Side-chain replacements in a minibinder directed at LSm6

The target was U6 snRNA-associated Sm-like protein LSm6, from Euacanthomorphacea.

Target sequence: MSLRKQTPSDFLKQIIGRPVVVKLNSGVDYRGVLACLDGYMNIAIEQTEEYVNGQLKNKYGDAFLRGNNVLYISTQKRKV

Starting binder sequence: SPSIEEKVRALEAVLRLLRERYGLSEEEIALYLRAYREALEEGLAPIPVFAIPASEEVLREVAERMVPGMVILFLSPEGIDVVFPVPPRSSQ

The predicted pose of the binder on its target:
């Protein structure tokens, strides 16, 4: 029996391309579209916005984040 | 379905296991718990991420401490492990 209910690919396919919030251990949020999670501990986000204390501070196109700096990834509810 | 408090309590149990097995610091535990609770209170669906190459044994122990609705990711050079809750065997 596998501890994984589904293969990692199945779960990742469900969240790839969706809007996400990525919380960093620094307290900063990155919001954007999840493009990739790879086995080398990288997280790629497109259409990236950086938020500090709930305030938009920067916009980036693509961002690569190291997994060891990440606390969680969350899929956002739609804005409405 | 599990409450915010039940999920936070479950994540705390996971974090304490990771501290025991991999040396996760008390500071890291506090950061994870605060972030997780805040996200749940905001109505998000937080998926904690650990950059820890956890063994199969530890991944099973993690799954046993989780409650329905939780998902946790473990990232390592070997790949990505997605962990889902495992129902308690004694509850059958």
């Amino acid at each position: 029996m596998s501890l994984r209910k589904q293969t990692p690919s199945d779960f990742l396919k469900q969240i790839i391309g969706r809007p996400v919030v990525v919380k960093l251990n620094s307290g900063v949020d990155y919001r954007g579209v999840l493009a990739c999670l790879d086995g080398y501990m990288n997280i790629a986000i497109e259409q990236t916005e950086e938020y500090v204390n709930g305030q938009l501070k920067n916009k980036y196109g693509d961002a690569f984040l190291r997994g060891n700096n990440v606390l969680y990834i969350s899929t956002q509810k739609r804005k409405v | 379905s599990p409450s915010i408090e039940e999920k936070v309590r479950a994540l705390e149990a996971v974090l304490r296991l990771l501290r025991e097995r991999y040396g996760l610091s008390e500071e890291e535990i506090a950061l994870y718990l605060r972030a997780y609770r805040e996200a749940l209170e905001e109505g998000l669906a937080p998926i904690p991420v650990f950059a820890i190459p956890a063994s199969e044994e530890v991944l099973r122990e993690v799954a046993e401490r989780m409650v329905p609705g939780m998902v946790i990711l473990f990232l390592s050079p070997e790949g990505i492990d997605v962990v889902f809750p495992v129902p308690p065997r004694s509850s059958q």

All structures and binding effects here are model predictions, and experiments might show otherwise.

When A51L was assessed, the binder was predicted to fall far short of the starting design, which remained the reference. Ala51, in a binder loop, had rested against the target's Asn68. Leucine reached the target's Met41 and Gly67 as well, but binder Leu31 lost its contact with target Leu71. The larger side chain may have pushed the partners out of alignment.

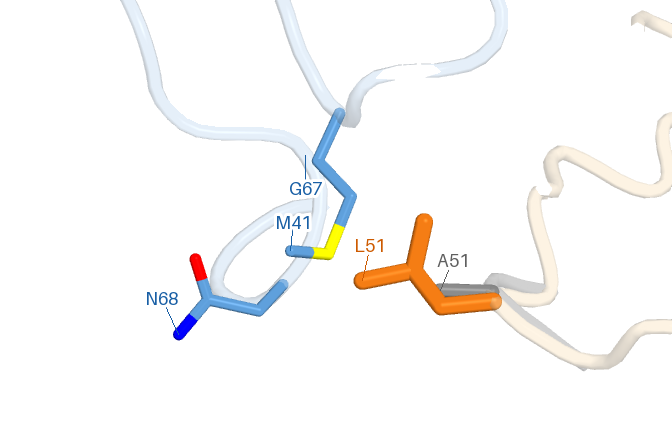
A51L beside target Met41, Gly67 and Asn68, with the old side chain gray, the new one orange and target residues blue. In every panel, a dashed line is a polar contact in that particular model; only those that persist from model to model count as bonds in the text.

Carrying L73T, the binder was predicted to bind far worse than the reference. Leu73, in the binder's second strand, had only grazed the target's Leu37 and Ile73, and threonine made no lasting contact. Such light contacts hardly explain the loss, though the shorter, more polar residue may have weakened the binder's own packing.

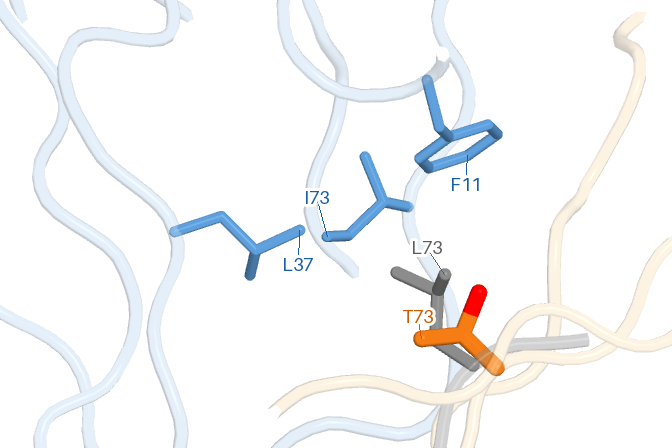
L73T with target Phe11, Leu37 and Ile73.

Introducing S76D brought a decline in predicted binding. Ser76, in the same strand, had brushed the target's Gly39, Tyr40 and Met41, whereas aspartate brushed only Gly39. A negative charge with no partner to offset its loss of water may have been unfavorable here.

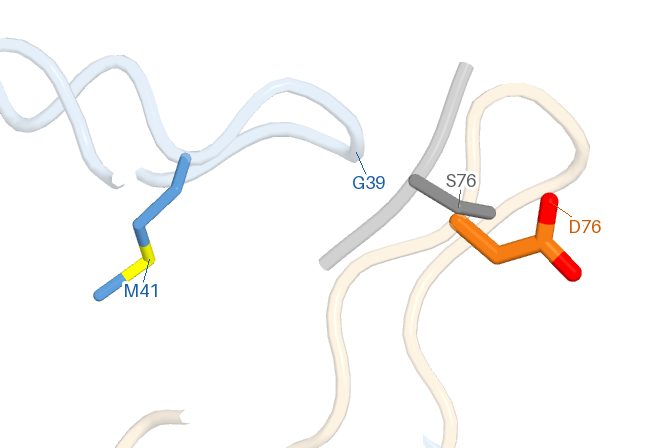
S76D with target Gly39 and Met41.

The A63M variant's predicted affinity stayed about level with the reference. Ala63, in the binder's third helix, had no persistent contact with the target. Methionine reached Arg4 near the target's amino terminus, but this peripheral contact apparently added little, and alanine was retained.

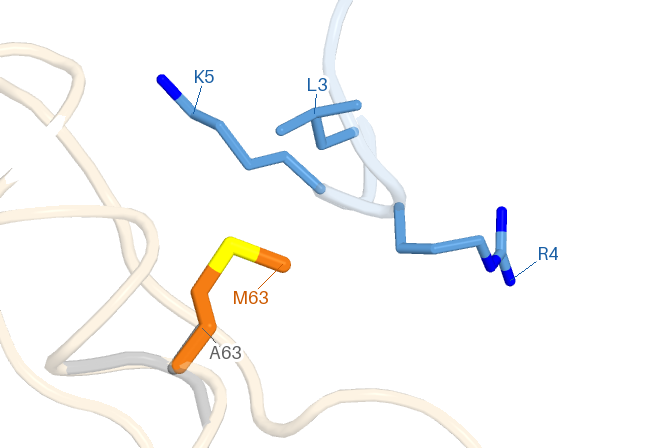
A63M with target Leu3, Arg4 and Lys5.

With Y32R, the binder was predicted to hold the target more tightly. Tyr32, in the binder's second helix, had lain against target Leu71. Arginine preserved that packing and added hydrogen bonds to the backbone of target Val70 and Leu71, while binder Leu31 gained contact with target Asn25. Arginine combines a nonpolar stem with a tip that donates hydrogen bonds, which probably suited a site offering both a leucine and accessible backbone carbonyls. This variant became the reference.

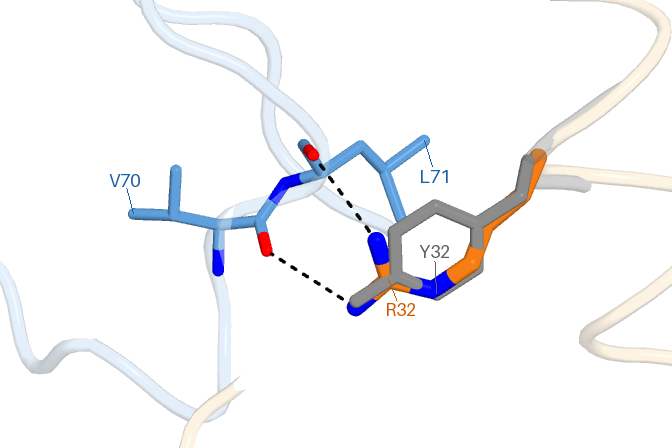
Y32R with target Val70 and Leu71.

Modeling suggested that, upon A39L, the binder gained affinity. Ala39, farther along that helix, had touched target Tyr72; leucine packed against both Tyr72 and Lys23, plausibly filling space between the ring and the lysine's hydrocarbon stem. Binder Leu11 also met Tyr72, the backbone of binder Arg32 hydrogen-bonded to it, and binder Ala35 reached Lys23. These gains apparently outweighed a lost hydrogen bond from the backbone of binder Ala45 to target Ser74. The new reference carried both Y32R and A39L.

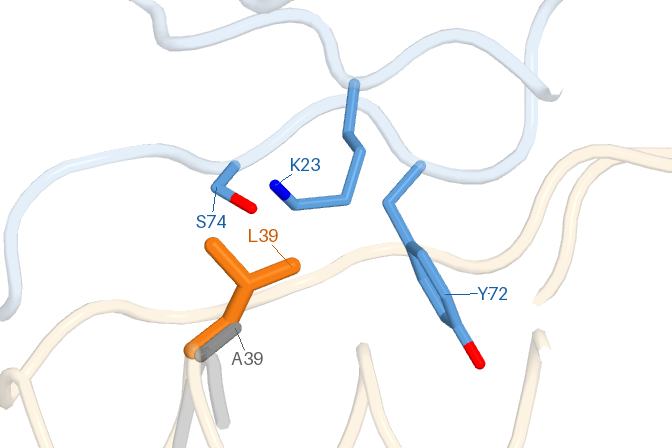
A39L with target Lys23, Tyr72 and Ser74.

Assessment of I80R predicted a binder that performed like the reference. Ile80, in the binder's third strand, had packed against target Leu12, Leu37 and Asp38. Arginine kept these contacts and hydrogen-bonded to the backbone of Leu37, a residue that binder Leu73 now also packed against. The cost of partly burying a charge may have canceled the gains, and isoleucine stayed.

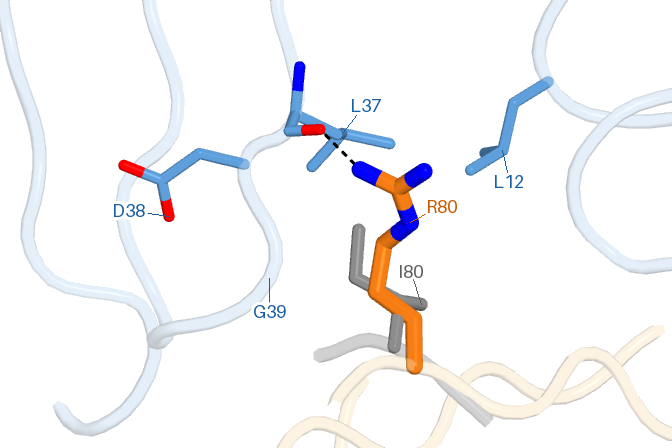
I80R with target Leu12, Leu37, Asp38 and Gly39.

Carrying F74M, the binder was expected to bind much like the reference. Neither phenylalanine nor methionine at this second-strand position engaged the target steadily, so exchanging one hydrophobic residue for another presumably mattered little. The replacement was not adopted.

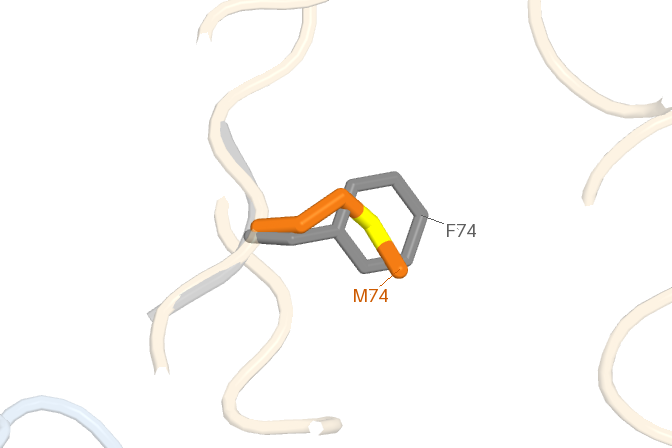
F74M, with no target residue near enough to be drawn.

Introducing V86P produced no appreciable shift in computed binding. This binder loop position lacked sustained target contact before and after. Proline restricts the backbone, but the loop seemed to tolerate it without benefit, and the reference kept valine.

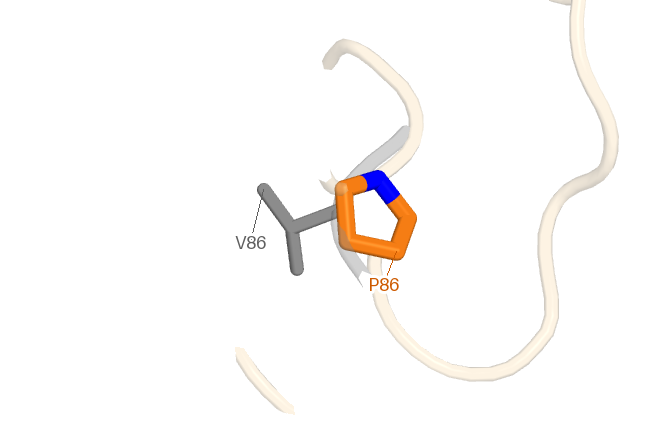
V86P, with no target residue within drawing range.

The L24V variant's modeled affinity also remained close to the reference. Leu24 lay in a binder loop with no regular target contact, and the shorter valine made none either. The replacement was not carried forward.

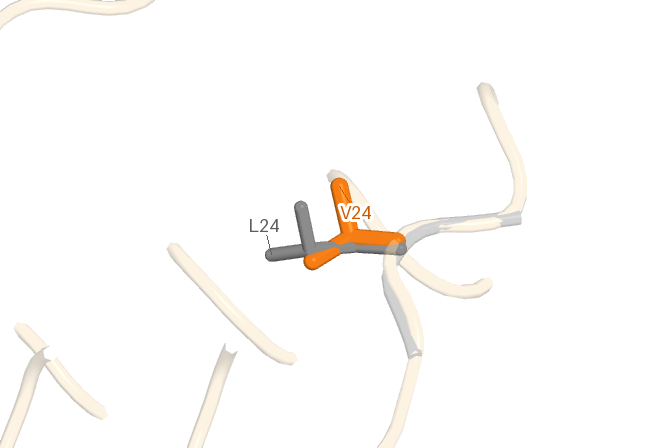
L24V, with no target residue close enough to show.

With L75Q, the binder was predicted to hold the target about as tightly as the reference did. Leu75, in the binder's second strand, had rested on target Gly67. Glutamine instead packed against target Met41 and hydrogen-bonded to the backbone of target Tyr40. Binder Leu73 and Ile80 also reached Met41, and Ile80 formed a backbone hydrogen bond with target Gly39. However, binder Leu31, Val49 and Ile80 lost contact with target Asn25, Tyr72 and Leu37, respectively. This looked like an even exchange, and leucine was retained.

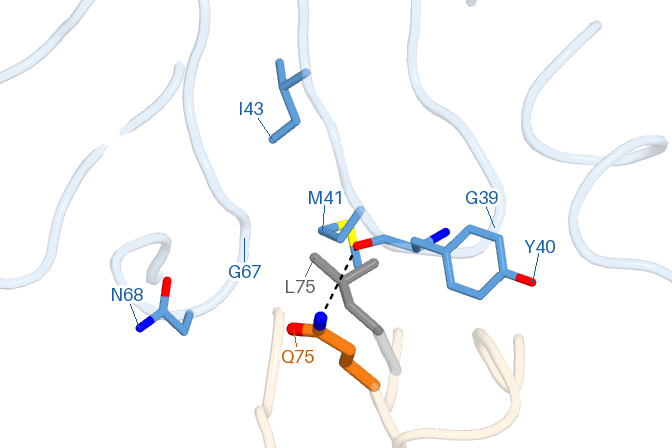
L75Q with target Gly39, Tyr40, Met41, Gly67 and Asn68.

Modeling suggested that, upon L44R, the binder lost much of its affinity. Leu44, in the loop before the binder's first strand, had packed against target Val21 and Ser74. Arginine kept only the Ser74 contact and gained no hydrogen bond to the target. A charged group was probably a poor substitute for leucine's nonpolar cover over Val21, and the reference stood.

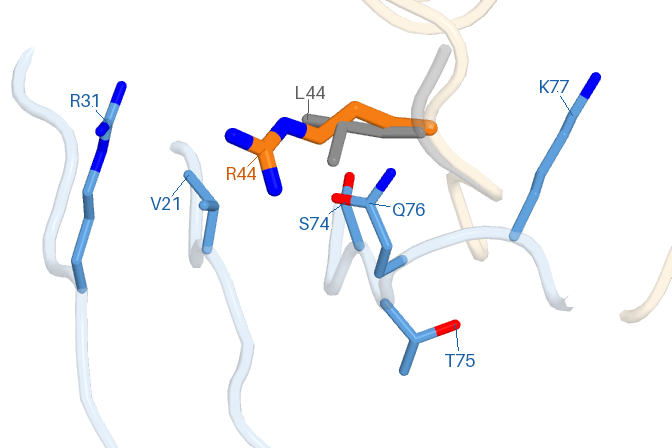
L44R with target Val21, Arg31 and Ser74.

When A35K was assessed, the binder was predicted to underperform the reference by a wide margin. Ala35, in the binder's second helix, had fitted against target Lys23 and Tyr72. Lysine held no steady target contact, and the binder docked differently. The long side chain probably could not fit the alanine's space, and repulsion from Lys23 may have contributed.

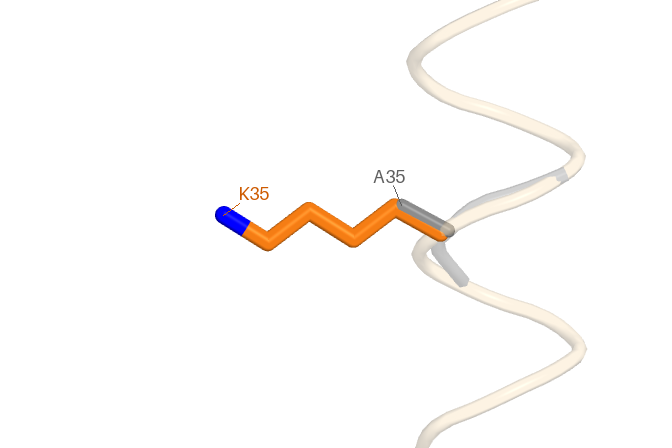
A35K, with the old binder laid onto the new pose and no target residue near enough to be drawn.

Carrying Y36F, the binder was predicted to bind like the reference. Tyr36, also in the second helix, had packed against target Tyr72, and phenylalanine did the same. The hydroxyl group therefore seemed dispensable, but removing it offered no advantage and tyrosine stayed.

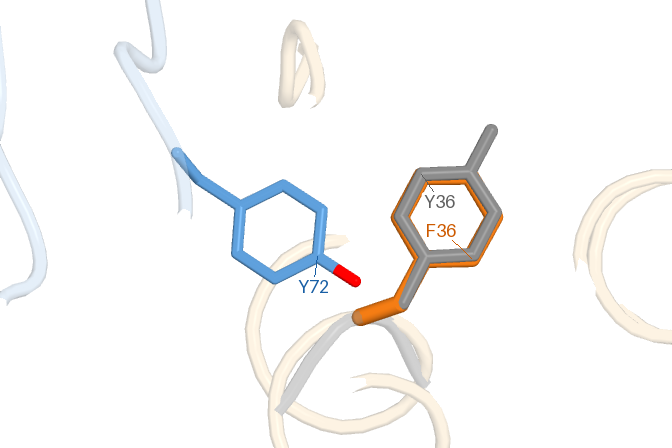
Y36F with target Tyr72.

Introducing P48I lowered predicted binding. Both proline and isoleucine, in the binder's first strand, packed against target Tyr72. Binder Ile47 and Val49 gained packing on target Ile15 and Leu71, respectively, but binder Leu11, Leu44 and Phe84 lost their respective contacts with target Tyr72, Val21 and Gln6. Proline's rigid ring may have held the strand in a shape that positioned the wider interface, and it was retained.

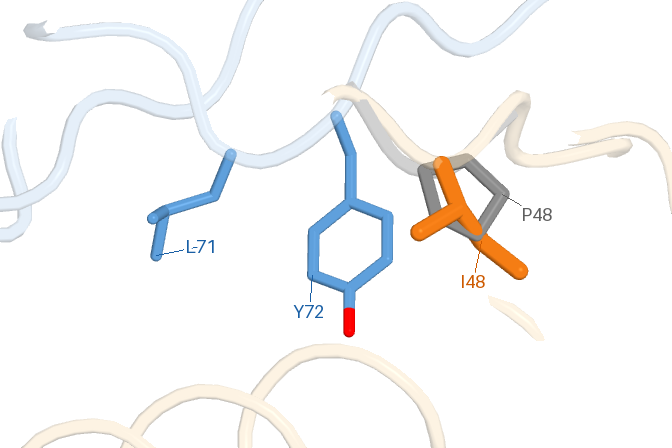
P48I with target Leu71 and Tyr72.

The Y36L variant's computed affinity stayed near that of the reference. Leucine packed against target Tyr72, as tyrosine and phenylalanine had, suggesting that this helix position did not require an aromatic ring. The reference was unchanged.

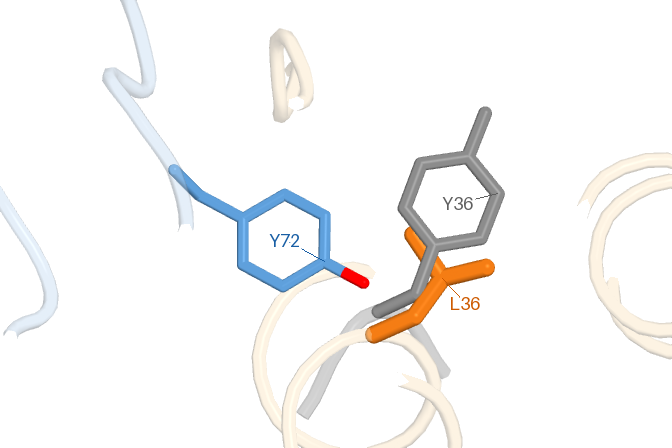
Y36L with target Tyr72.

The best design overall carried Y32R and A39L. It was predicted to bind far better than the starting design, with a confidently modeled interface.

Final binder sequence: SPSIEEKVRALEAVLRLLRERYGLSEEEIALRLRAYRELLEEGLAPIPVFAIPASEEVLREVAERMVPGMVILFLSPEGIDVVFPVPPRSSQ

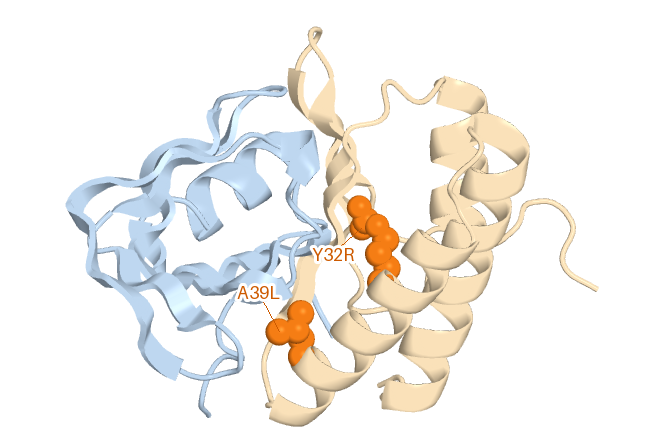
The final complex, with the target pale blue, the binder pale orange and the side chains of Y32R and A39L as orange spheres.

The predictions favored a binder that paired with the target's strand at Leu71 to Thr75, through backbone hydrogen bonds from binder Ala45, Ile47 and Val49, and surrounded target Tyr72 with largely nonpolar side chains. Binder Ile47, Val71, Val82 and Phe84 covered target Phe11, although these positions were not varied. In the binder's second helix, the preferred residues were arginine at 32 to reach the target backbone, small alanine at 35, and leucine at 39 to span target Lys23 and Tyr72. Tyrosine, phenylalanine and leucine served about equally at 36.

Elsewhere in the binder, the predictions favored keeping leucine at 44 and 73, proline at 48 and alanine at 51. They argued against extra bulk at 51 and against the charged residues tried at 35, 44 and 76. New contacts at 63, 75 and 80 brought no clear predicted gain; the replacements that helped kept their existing packing and extended it with new interactions around target Leu71 and Tyr72.